The binder covers a largely acidic surface of a winged helix-turn-helix domain-containing protein from Halobacteria: a stretch near the N terminus, a proline-bearing loop, and the helical region toward the C terminus.

Target sequence: MSSTKDSPNTEDSGAYAEDSALTQLLGNGPKVSIIAAFLADPDPEFDYNVTEIADLAGVSRNTVYRHLDDLVDIGVIQKTRESGGSPRYKLNEDNAAAKRMAQLEWDLIDVLYEEE

Starting antibody Fv: VH: QVQLQQSDAELVKPGASVKISCKASGYTLKSLYIHWVKQKPEQGLEWIGYIRVYDGGTKYNEKFKGKATLTADKSSSTAYMQLNSLTSEDSAVYFCKMHNSKYWGQGTTLTVSS VL: DIVMTQSQKFMSTSLGNRVSVTCKASQNVYFGLAWFQQKPGQSPKTLIYSTDFRASGVPDRFTGSGSGTDFTLTINNVQSEDLAEYFCQQYGKFPQTFGGGTKLEIK

In silico complex, binder last:
């Protein structure tokens, strides 16, 4: 969530993915936190550079670089463009695993909060 | 039990402003996005925008920029929508909805009457 | 904006029948498609999300299918409590948009 958001609030948004349904199940590993950040965004076509991913996922830029290639190779995340020499990435909406991860996030919220 | 509780129905005059609330109780994660939806019988459902409750980040349907302002209080997990410069076209039922889940608020009926 | 078209505004059926509600998107919305049920005076109830995944607590006689631009909600063995209006919603592209609704009547 970059400074391009409509909100005037300057509070740090960089750790919200650390406390999501997906990370509650799988822990706060770097790949999980990166995936959780992309799954949480209600606008799946919005793309992010590495700095924005790091902020959303609550990890360092170096950590994003170490793991992002794997996520792109598997196809859950896709590279969309390069802007000023900086690559940008979004959730791959054509990928079956991305679809299943989105379904899982929804189910986890149901499981965590469903009445017995 | 997660529940989205919206504020009571409002009857207001044209030109006024109103602020509708949506409190998320029973939800414990920081990853909380609240969507707002307008429903009129003749025009169906329209998505207004969302707010990320824990840092105030927002995104709006362009149609509602200037009409709606979304805010939140993270300490109470409450989202707010302010509607400005009300006209009869703003008379509708307004719903809040938790992202990535089945949870909807009960709706708040707004009647703008001259 | 993506236009979501539900061409059937009204449908009538009998108890026990199968009915299909259709929804067409003006552009590819990928898997970001949901179906809602709404009864008069109530909030929408989520039936299906991600095109074909049934929300918890929804009877298995409700199924979603389709891809890309053409989507279907199928209700098997229609029950009296299925009297409602059904809406599709796409969330695969910005801004999110809804279909105009299909009212199901039971003879």
């Amino acid at each position: 969530m970059s400074s391009t958001k409509d909100s005037p609030n300057t509070e740090d948004s960089g750790a919200y993915a650390e406390d999501s349904a997906l990370t509650q199940l799988l822990g706060n590993g770097p790949k999980v936190s990166i995936i959780a950040a992309f799954l949480a965004d209600p606008d799946p076509e919005f793309d992010y550079n590495v700095t924005e991913i790091a902020d959303l996922a609550g990890v360092s830029r170096n950590t994003v670089y170490r793991h992002l290639d794997d996520l792109v190779d598997i196809g859950v995340i896709q590279k969309t463009r390069e802007s000023g020499g900086s690559p940008r990435y979004k959730l791959n909406e054509d990928n079956a695993a991305a679809k299943r991860m989105a379904q899982l996030e929804w189910d986890l919220i149901d499981v965590l909060y469903e009445e017995e | 039990q997660v529940q989205l509780q919206q504020s009571d129905a409002e009857l207001v005059k044209p030109g006024a402003s109103v602020k509708i609330s949506c409190k998320a109780s029973g939800y414990t994660l920081k990853s909380l996005y609240i969507h707002w939806v307008k429903q009129k019988p003749e025009q169906g459902l329209e998505w207004i925008g969302y707010i990320r409750v824990y840092d105030g980040g927002t995104k709006y349907n362009e149609k509602f920029k200037g009409k709606a302002t979304l805010t939140a209080d993270k300490s109470s997990s409450t989202a707010y929508m302010q509607l400005n410069s009300l006209t009869s076209e703003d008379s509708a039922v307004y719903f809040c909805k938790m992202h990535n889940s089945k949870y909807w608020g009960q709706g708040t009926t707004l009647t703008v009457s001259s | 904006d993506i236009v979501m078209t539900q061409s059937q505004k009204f449908m009538s059926t009998s108890l026990g029948n199968r009915v299909s509600v259709t929804c067409k998107a003006s552009q590819n919305v990928y898997f970001g498609l949901a179906w809602f049920q709404q009864k008069p005076g109530q909030s929408p109830k989520t039936l299906i999300y991600s095109t074909d995944f049934r929300a918890s607590g929804v009877p298995d006689r409700f199924t979603g299918s389709g891809s890309g631009t053409d989507f279907t909600l199928t209700i098997n063995n229609v029950q009296s409590e299925d009297l409602a209006e059904y809406f599709c919603q796409q969330y695969g592209k910005f801004p999110q948009t809804f279909g105009g609704g299909t009212k199901l009547e039971i003879k």

Nothing here comes from an assay; the structures and all effects on binding are a model's predictions. Binder residues carry VH or VL, target residues have no prefix, and numbering runs sequentially along each chain. Each step modifies the incumbent, the best design so far, and is carried forward only if it improves on it.

## Step 1: VL 92

VL Gly92 to Ser, in CDR-L3, comes out behind in the prediction. The glycine only grazes Pro44, Glu45 and Glu93. The variant cannot be placed reliably on the target, so contacts do not explain the loss.

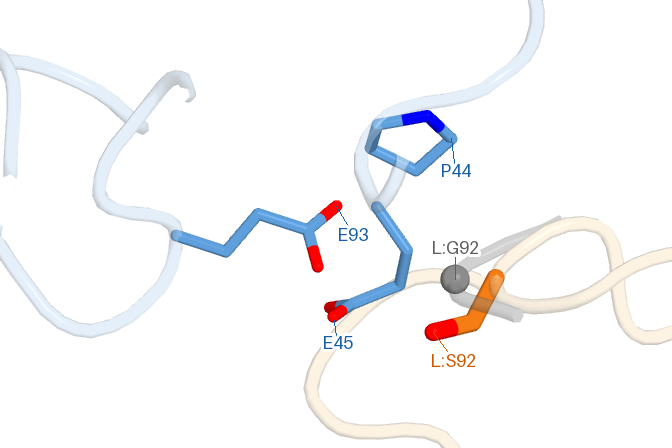
VL Gly92 to Ser near Pro44, Glu45 and Glu93, with the old side chain gray, the new one orange and target residues blue. Only one of the repeated predictions is pictured each time, with dashes for its possible hydrogen bonds; only those that persist from model to model count as bonds in the text.

## Step 2: VL 93

VL Lys93 to Ser, also in CDR-L3, is a poorer predicted binder. The lysine forms a salt bridge with Glu45, whereas serine finds no lasting partner. The charge pair probably matters, though VH backbone bonds to Asp19 also disappear.

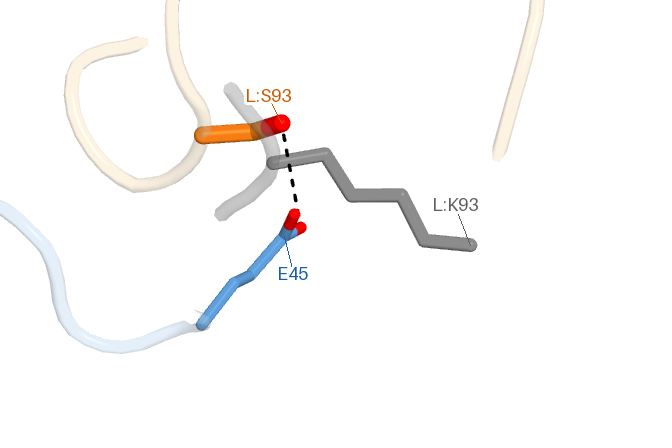
VL Lys93 to Ser beside Glu45.

## Step 3: VL 49 and 96

VL Tyr49 to Arg (framework) with VL Gln96 to Arg (CDR-L3) falls far behind in the prediction. The tyrosine lies against Gln103 and Trp106 and hydrogen-bonds to Asp107; the glutamine skims Pro42. Losing the aromatic contact may hurt, but the variant's position is too uncertain to tell.

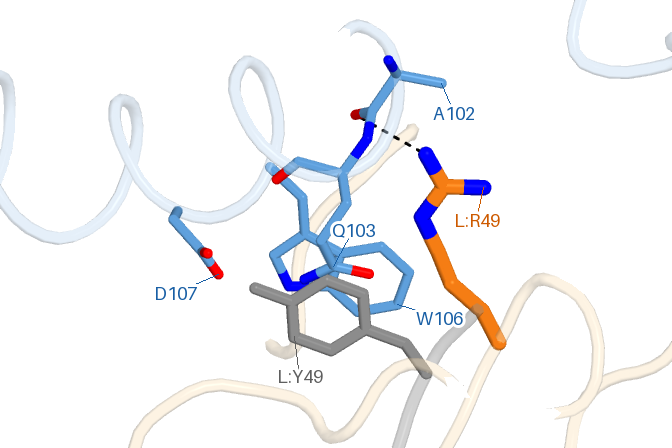
VL Tyr49 to Arg near Gln103, Trp106 and Asp107.

## Step 4: VH 99, VL 92 and 93

VH His99 to Phe, VL Gly92 to Ile and VL Lys93 to Asp make a much poorer predicted binder. The histidine, in CDR-H3, rests on Pro42. No dependable complex emerges, although an aspartate replacing the partner of Glu45 could well be repelled.

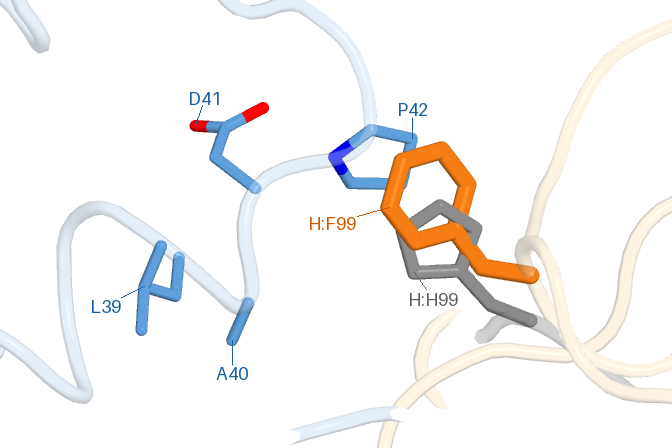
VH His99 to Phe, laid onto the earlier design's pose, near Leu39, Ala40, Asp41 and Pro42.

## Step 5: VH 30 and 52, VL 53

The prediction puts VH Lys30 to Arg (CDR-H1), VH Arg52 to Lys (CDR-H2) and VL Phe53 to Tyr (CDR-L2) jointly behind the incumbent. The original residues meet Asp19, Tyr16, and Gln103 with Asp107, respectively. Though conservative, the substitutions leave the binding geometry uncertain and the cause unresolved.

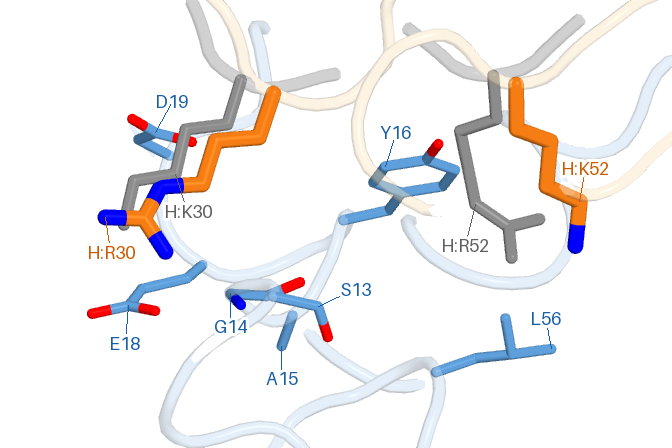
VH Lys30 to Arg and VH Arg52 to Lys near Tyr16, Glu18 and Asp19.

## Step 6: VL 32, 92 and 94

VL Gly32 to Ser (CDR-L1), with VL Gly92 to Ser and VL Phe94 to Leu (CDR-L3), comes out far ahead in the prediction and becomes the incumbent. Both serines hydrogen-bond to Glu93, offering its carboxylate hydroxyls that glycine lacks, while leucine keeps the phenylalanine's contact with Asp43. Hydrogen bonds from VH Tyr33 to Tyr16 and VH Tyr50 to Asp41 are lost. Since VL Ser92 alone loses in step 1, any benefit from it appears to depend on its companions.

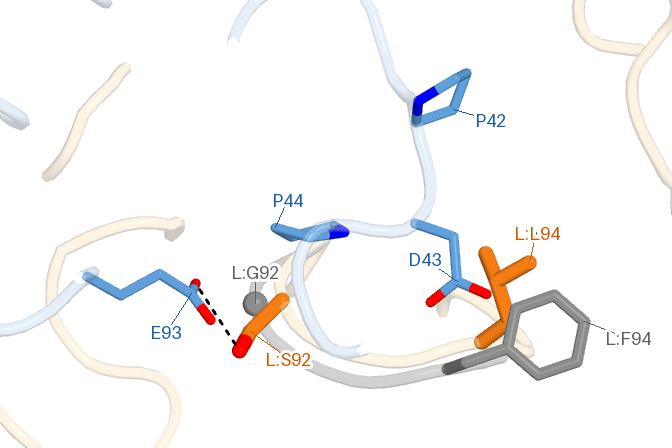
VL Gly92 to Ser and VL Phe94 to Leu near Asp43, Pro44 and Glu93.

## Step 7: VH 52

VH Arg52 to His is a better predicted binder and is carried forward. In the incumbent the arginine merely brushes Leu56, whereas histidine settles against Tyr16. A compact ring plausibly suits this aromatic neighbor better than a long, flexible chain.

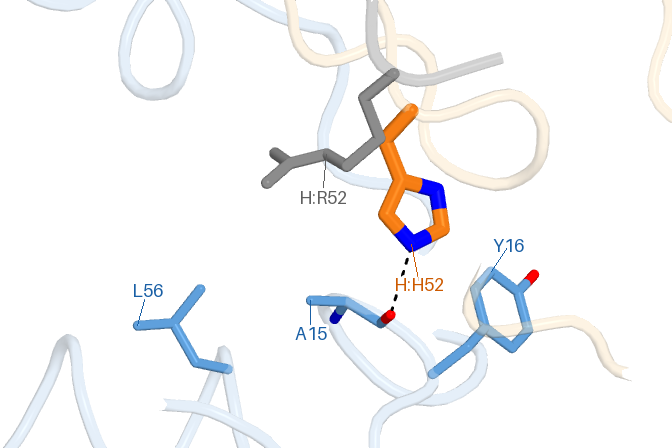
VH Arg52 to His near Ala15, Tyr16 and Leu56.

## Step 8: VH 28 and 29

VH Thr28 to Ser with VH Leu29 to Ile, in CDR-H1, comes out behind in the prediction. The threonine hydrogen-bonds to Tyr113, and the leucine nestles among Asp19, Ser20, Ala21, Gln24 and Tyr113. Their replacements hardly reach Asp19, and neighboring backbone bonds to it vanish, suggesting a loosened loop.

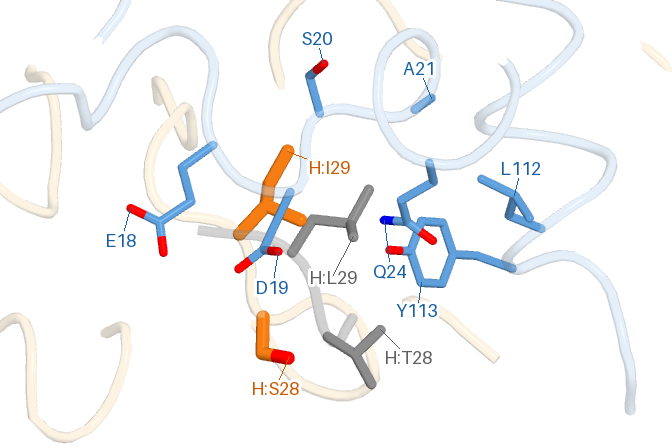
VH Thr28 to Ser and VH Leu29 to Ile near Asp19, Ser20 and Tyr113.

## Step 9: VH 29 and 103, VL 30

Combining VH Leu29 to Gln, VH Tyr103 to Phe (CDR-H3) and VL Tyr30 to Asp (CDR-L1) gives a much poorer predicted binder. Glutamine hydrogen-bonds to Tyr113 and the backbone of Asp19 and Ala21, and phenylalanine firms up faint contacts with Tyr113 and Glu115. However, VL Tyr30's contact with Glu93 and Asp94 gives way to a negative charge beside Asp94. Repulsion is a likely contributor, though it is not isolated.

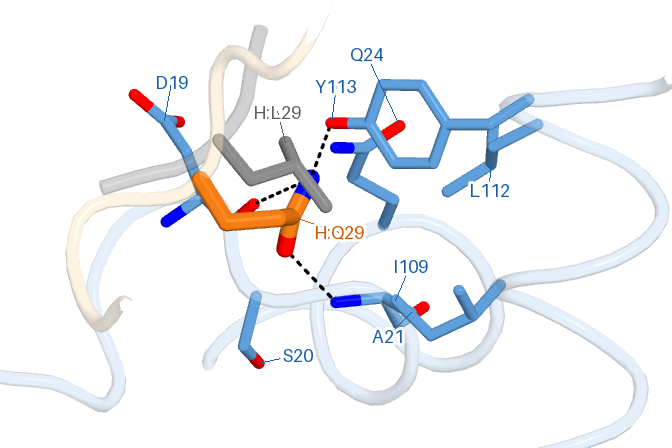
VH Leu29 to Gln near Asp19, Ala21 and Tyr113.

## Step 10: VH 54

VH Tyr54 to Val, in CDR-H2, lands behind in the prediction. The tyrosine leans on Tyr16, which valine seems too short to reach. CDR-H1 also loses backbone bonds to Asp19.

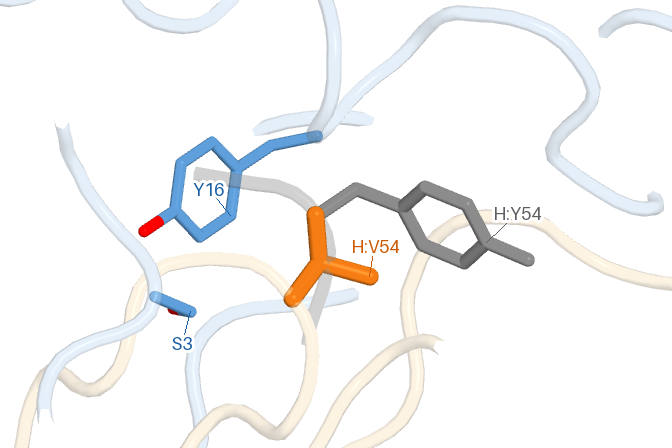
VH Tyr54 to Val with Ser3 and Tyr16.

## Step 11: VH 52, VL 49

VH His52 to Leu with VL Tyr49 to Met is a poorer predicted binder. Leucine still meets Tyr16, and methionine keeps Trp106 but gives up Gln103. New VH contacts with Asp12 apparently do not offset this and VH Leu29's withdrawal from Ser20, Ala21 and Gln24.

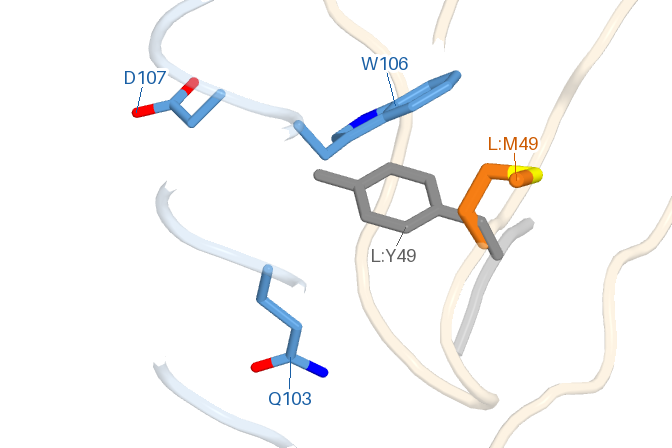
VL Tyr49 to Met near Gln103, Trp106 and Asp107.

## Step 12: VH 26

With VH Gly26 to Val, in CDR-H1, the design drops behind in the prediction. Glycine sits at the fringe of Tyr113; valine holds no contact, and VH Thr28 loses its hydrogen bonds to Tyr113. The loop may need glycine's backbone freedom.

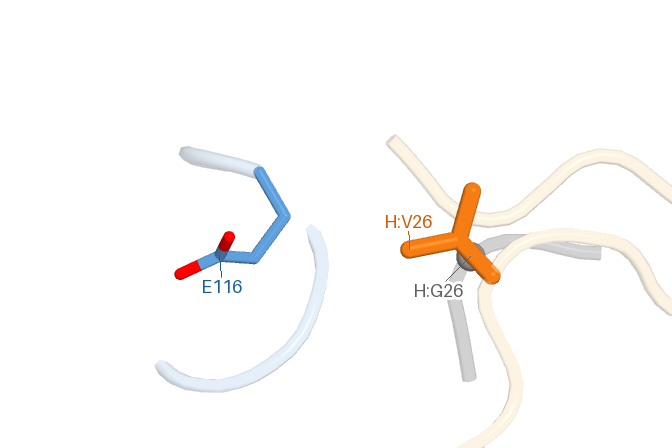
VH Gly26 to Val with Glu116.

## Step 13: VL 50 and 91

VL Ser50 to Met (CDR-L2) with VL Tyr91 to Arg (CDR-L3) comes out about level in the prediction, so the incumbent stays. Methionine exchanges serine's contact with Gln103 for Ala102. Arginine reaches Trp106, whereas tyrosine only skirts Pro42 and Pro44. Gains and losses seem to cancel.

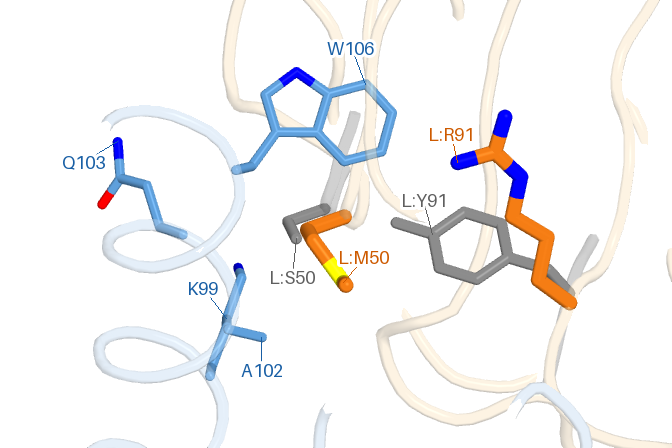
VL Ser50 to Met and VL Tyr91 to Arg near Ala102, Gln103 and Trp106.

## Step 14: VH 31 and 50, VL 91

VH Ser31 to Thr (CDR-H1), VH Tyr50 to Arg (CDR-H2) and VL Tyr91 to Arg finish far behind in the prediction. Threonine adds a bond to the Tyr16 backbone, VH Arg50 keeps Pro42 and pairs with Asp43, and VL Arg91 makes only glancing contacts. Meanwhile VH Tyr33 leaves Ala40 and VH His35 leaves Pro42, so a disturbed fit around this loop may outweigh the polar gains.

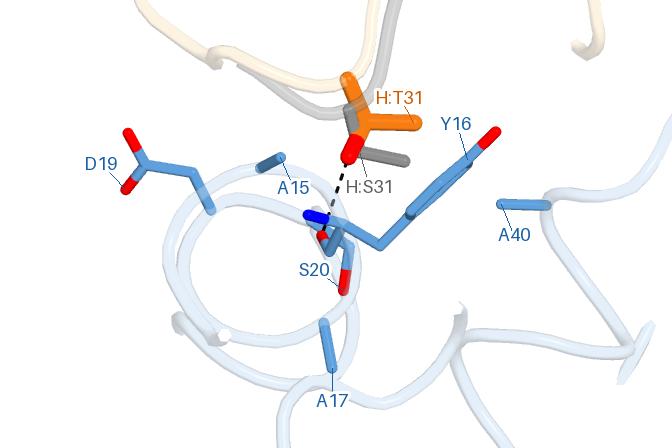
VH Ser31 to Thr near Tyr16, Asp19 and Ser20.

## Step 15: VH 100, VL 53

VH Asn100 to Phe (CDR-H3) with VL Phe53 to Leu is a much poorer predicted binder. Asparagine hydrogen-bonds to Trp106 and the Leu39 backbone; phenylalanine cannot, and touches Ala102 instead. The leucine retains Gln103 but trades Asp107 for Lys99. The lost hydrogen bonds are a plausible cause, though either substitution could contribute.

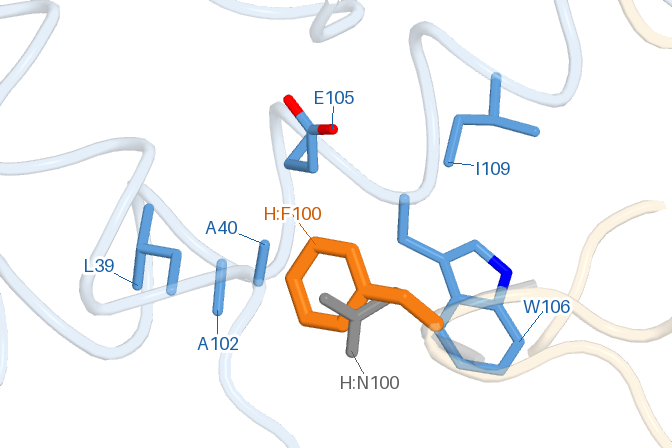
VH Asn100 to Phe near Leu39, Ala102 and Trp106.

## Step 16: VH 54, VL 49 and 52

Together, VH Tyr54 to Leu, VL Tyr49 to Gln and VL Asp52 to Glu (CDR-L2) come out far behind in the prediction. Glutamine still engages Gln103 and Trp106, and glutamate preserves the salt bridge to Lys99. The new leucine meets Asp12 instead of Tyr16, and VH Leu29 loses much of its packing, which hints at trouble on the VH side.

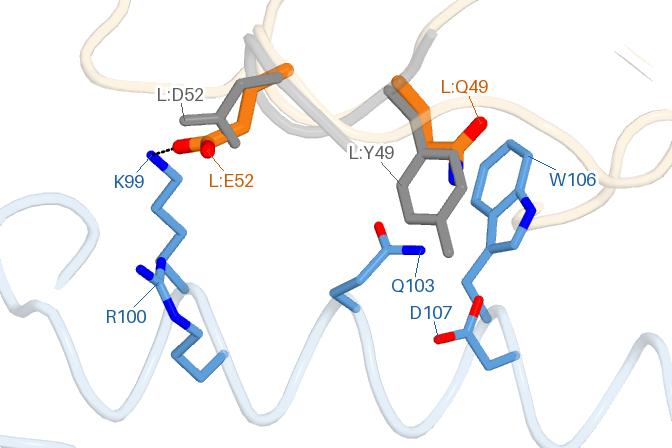
VL Tyr49 to Gln and VL Asp52 to Glu near Lys99, Gln103 and Trp106.

## Step 17: VH 29 and 99

VH Leu29 to Ser with VH His99 to Asp yields a poorer predicted binder. Serine keeps only traces of leucine's contacts, and nearby backbone bonds to Asp19 go. Aspartate still touches Pro42, but its charge may be unwelcome near Asp41 and Asp43.

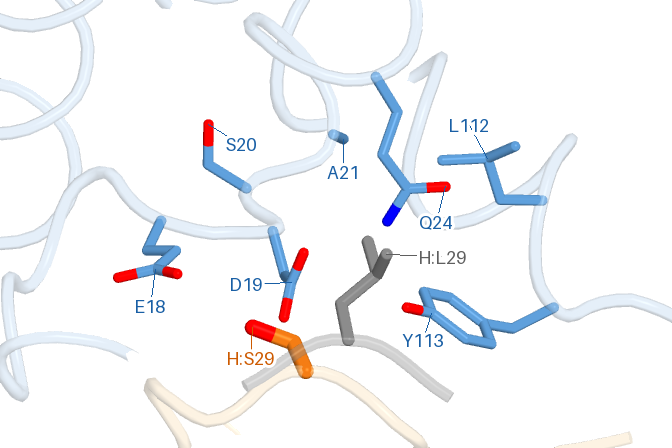
VH Leu29 to Ser near Glu18, Asp19, Ser20 and Tyr113.

## Step 18: VH 29 and 33

VH Leu29 to Ser with VH Tyr33 to Phe, both in CDR-H1, comes out ahead in the prediction and becomes the incumbent. Here serine hydrogen-bonds to the Glu18 backbone and touches Asp19, while phenylalanine keeps Ala40 and Pro42 and adds Tyr16. VH Lys30 leaves Asp19 for a salt bridge with Glu18. The contrast with step 17 suggests that the accompanying substitution matters, but neither is tested alone.

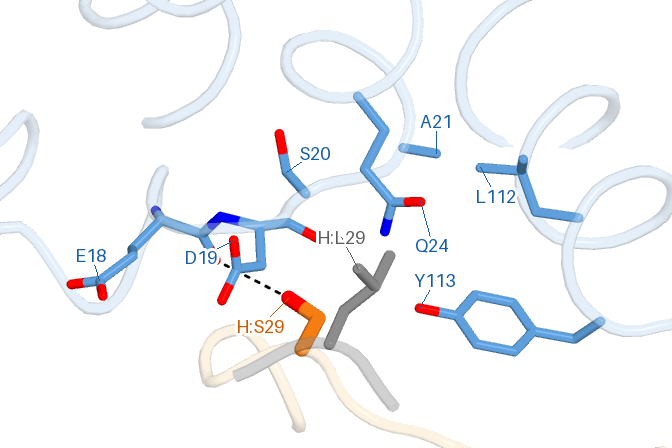
VH Leu29 to Ser near Glu18, Asp19 and Tyr113.

## The resulting design

The step 18 design is the overall best, a far better predicted binder than the start, with a confidently modelled interface. It carries VH Ser29, VH Phe33, VH His52, VL Ser32, VL Ser92 and VL Leu94.

Final sequence: VH: QVQLQQSDAELVKPGASVKISCKASGYTSKSLFIHWVKQKPEQGLEWIGYIHVYDGGTKYNEKFKGKATLTADKSSSTAYMQLNSLTSEDSAVYFCKMHNSKYWGQGTTLTVSS VL: DIVMTQSQKFMSTSLGNRVSVTCKASQNVYFSLAWFQQKPGQSPKTLIYSTDFRASGVPDRFTGSGSGTDFTLTINNVQSEDLAEYFCQQYSKLPQTFGGGTKLEIK

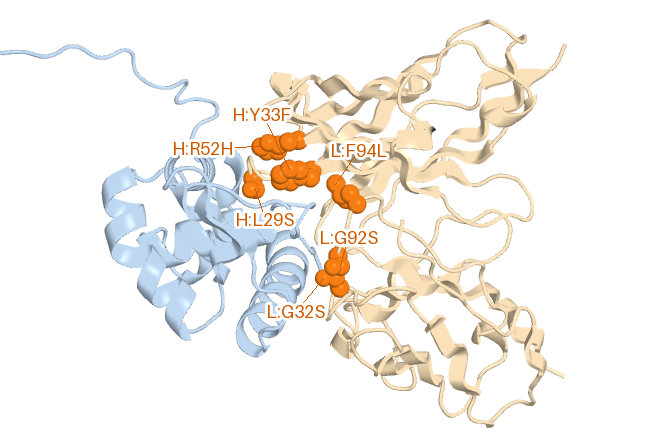
The final complex, with the target pale blue, the binder pale orange and side chains that differ from the start as orange spheres.

## What the target wants

The predictions favor rings around Tyr16 and Pro42, at VH 33, 35, 50, 52 and 99, and aromatics at VL 49 and 53 along the helix bearing Gln103 and Trp106. They favor small hydrogen-bonding side chains elsewhere: serines at VL 32 and 92 together for Glu93, VH Thr28 for Tyr113, and VH Asn100 for Leu39 and Trp106. Serine suits VH 29 in the company of VH Phe33. Charges pair VL Lys93 with Glu45, VH Lys30 with Glu18, and VL Asp52 with Lys99.

The predictions disfavor valine at VH 26 or 54 and removal of VL Lys93. On the less direct evidence of combined substitutions, they also disfavor a bulky hydrophobe at VH 100 and acids at VL 30, VL 93 or VH 99, close to the target's own carboxylates.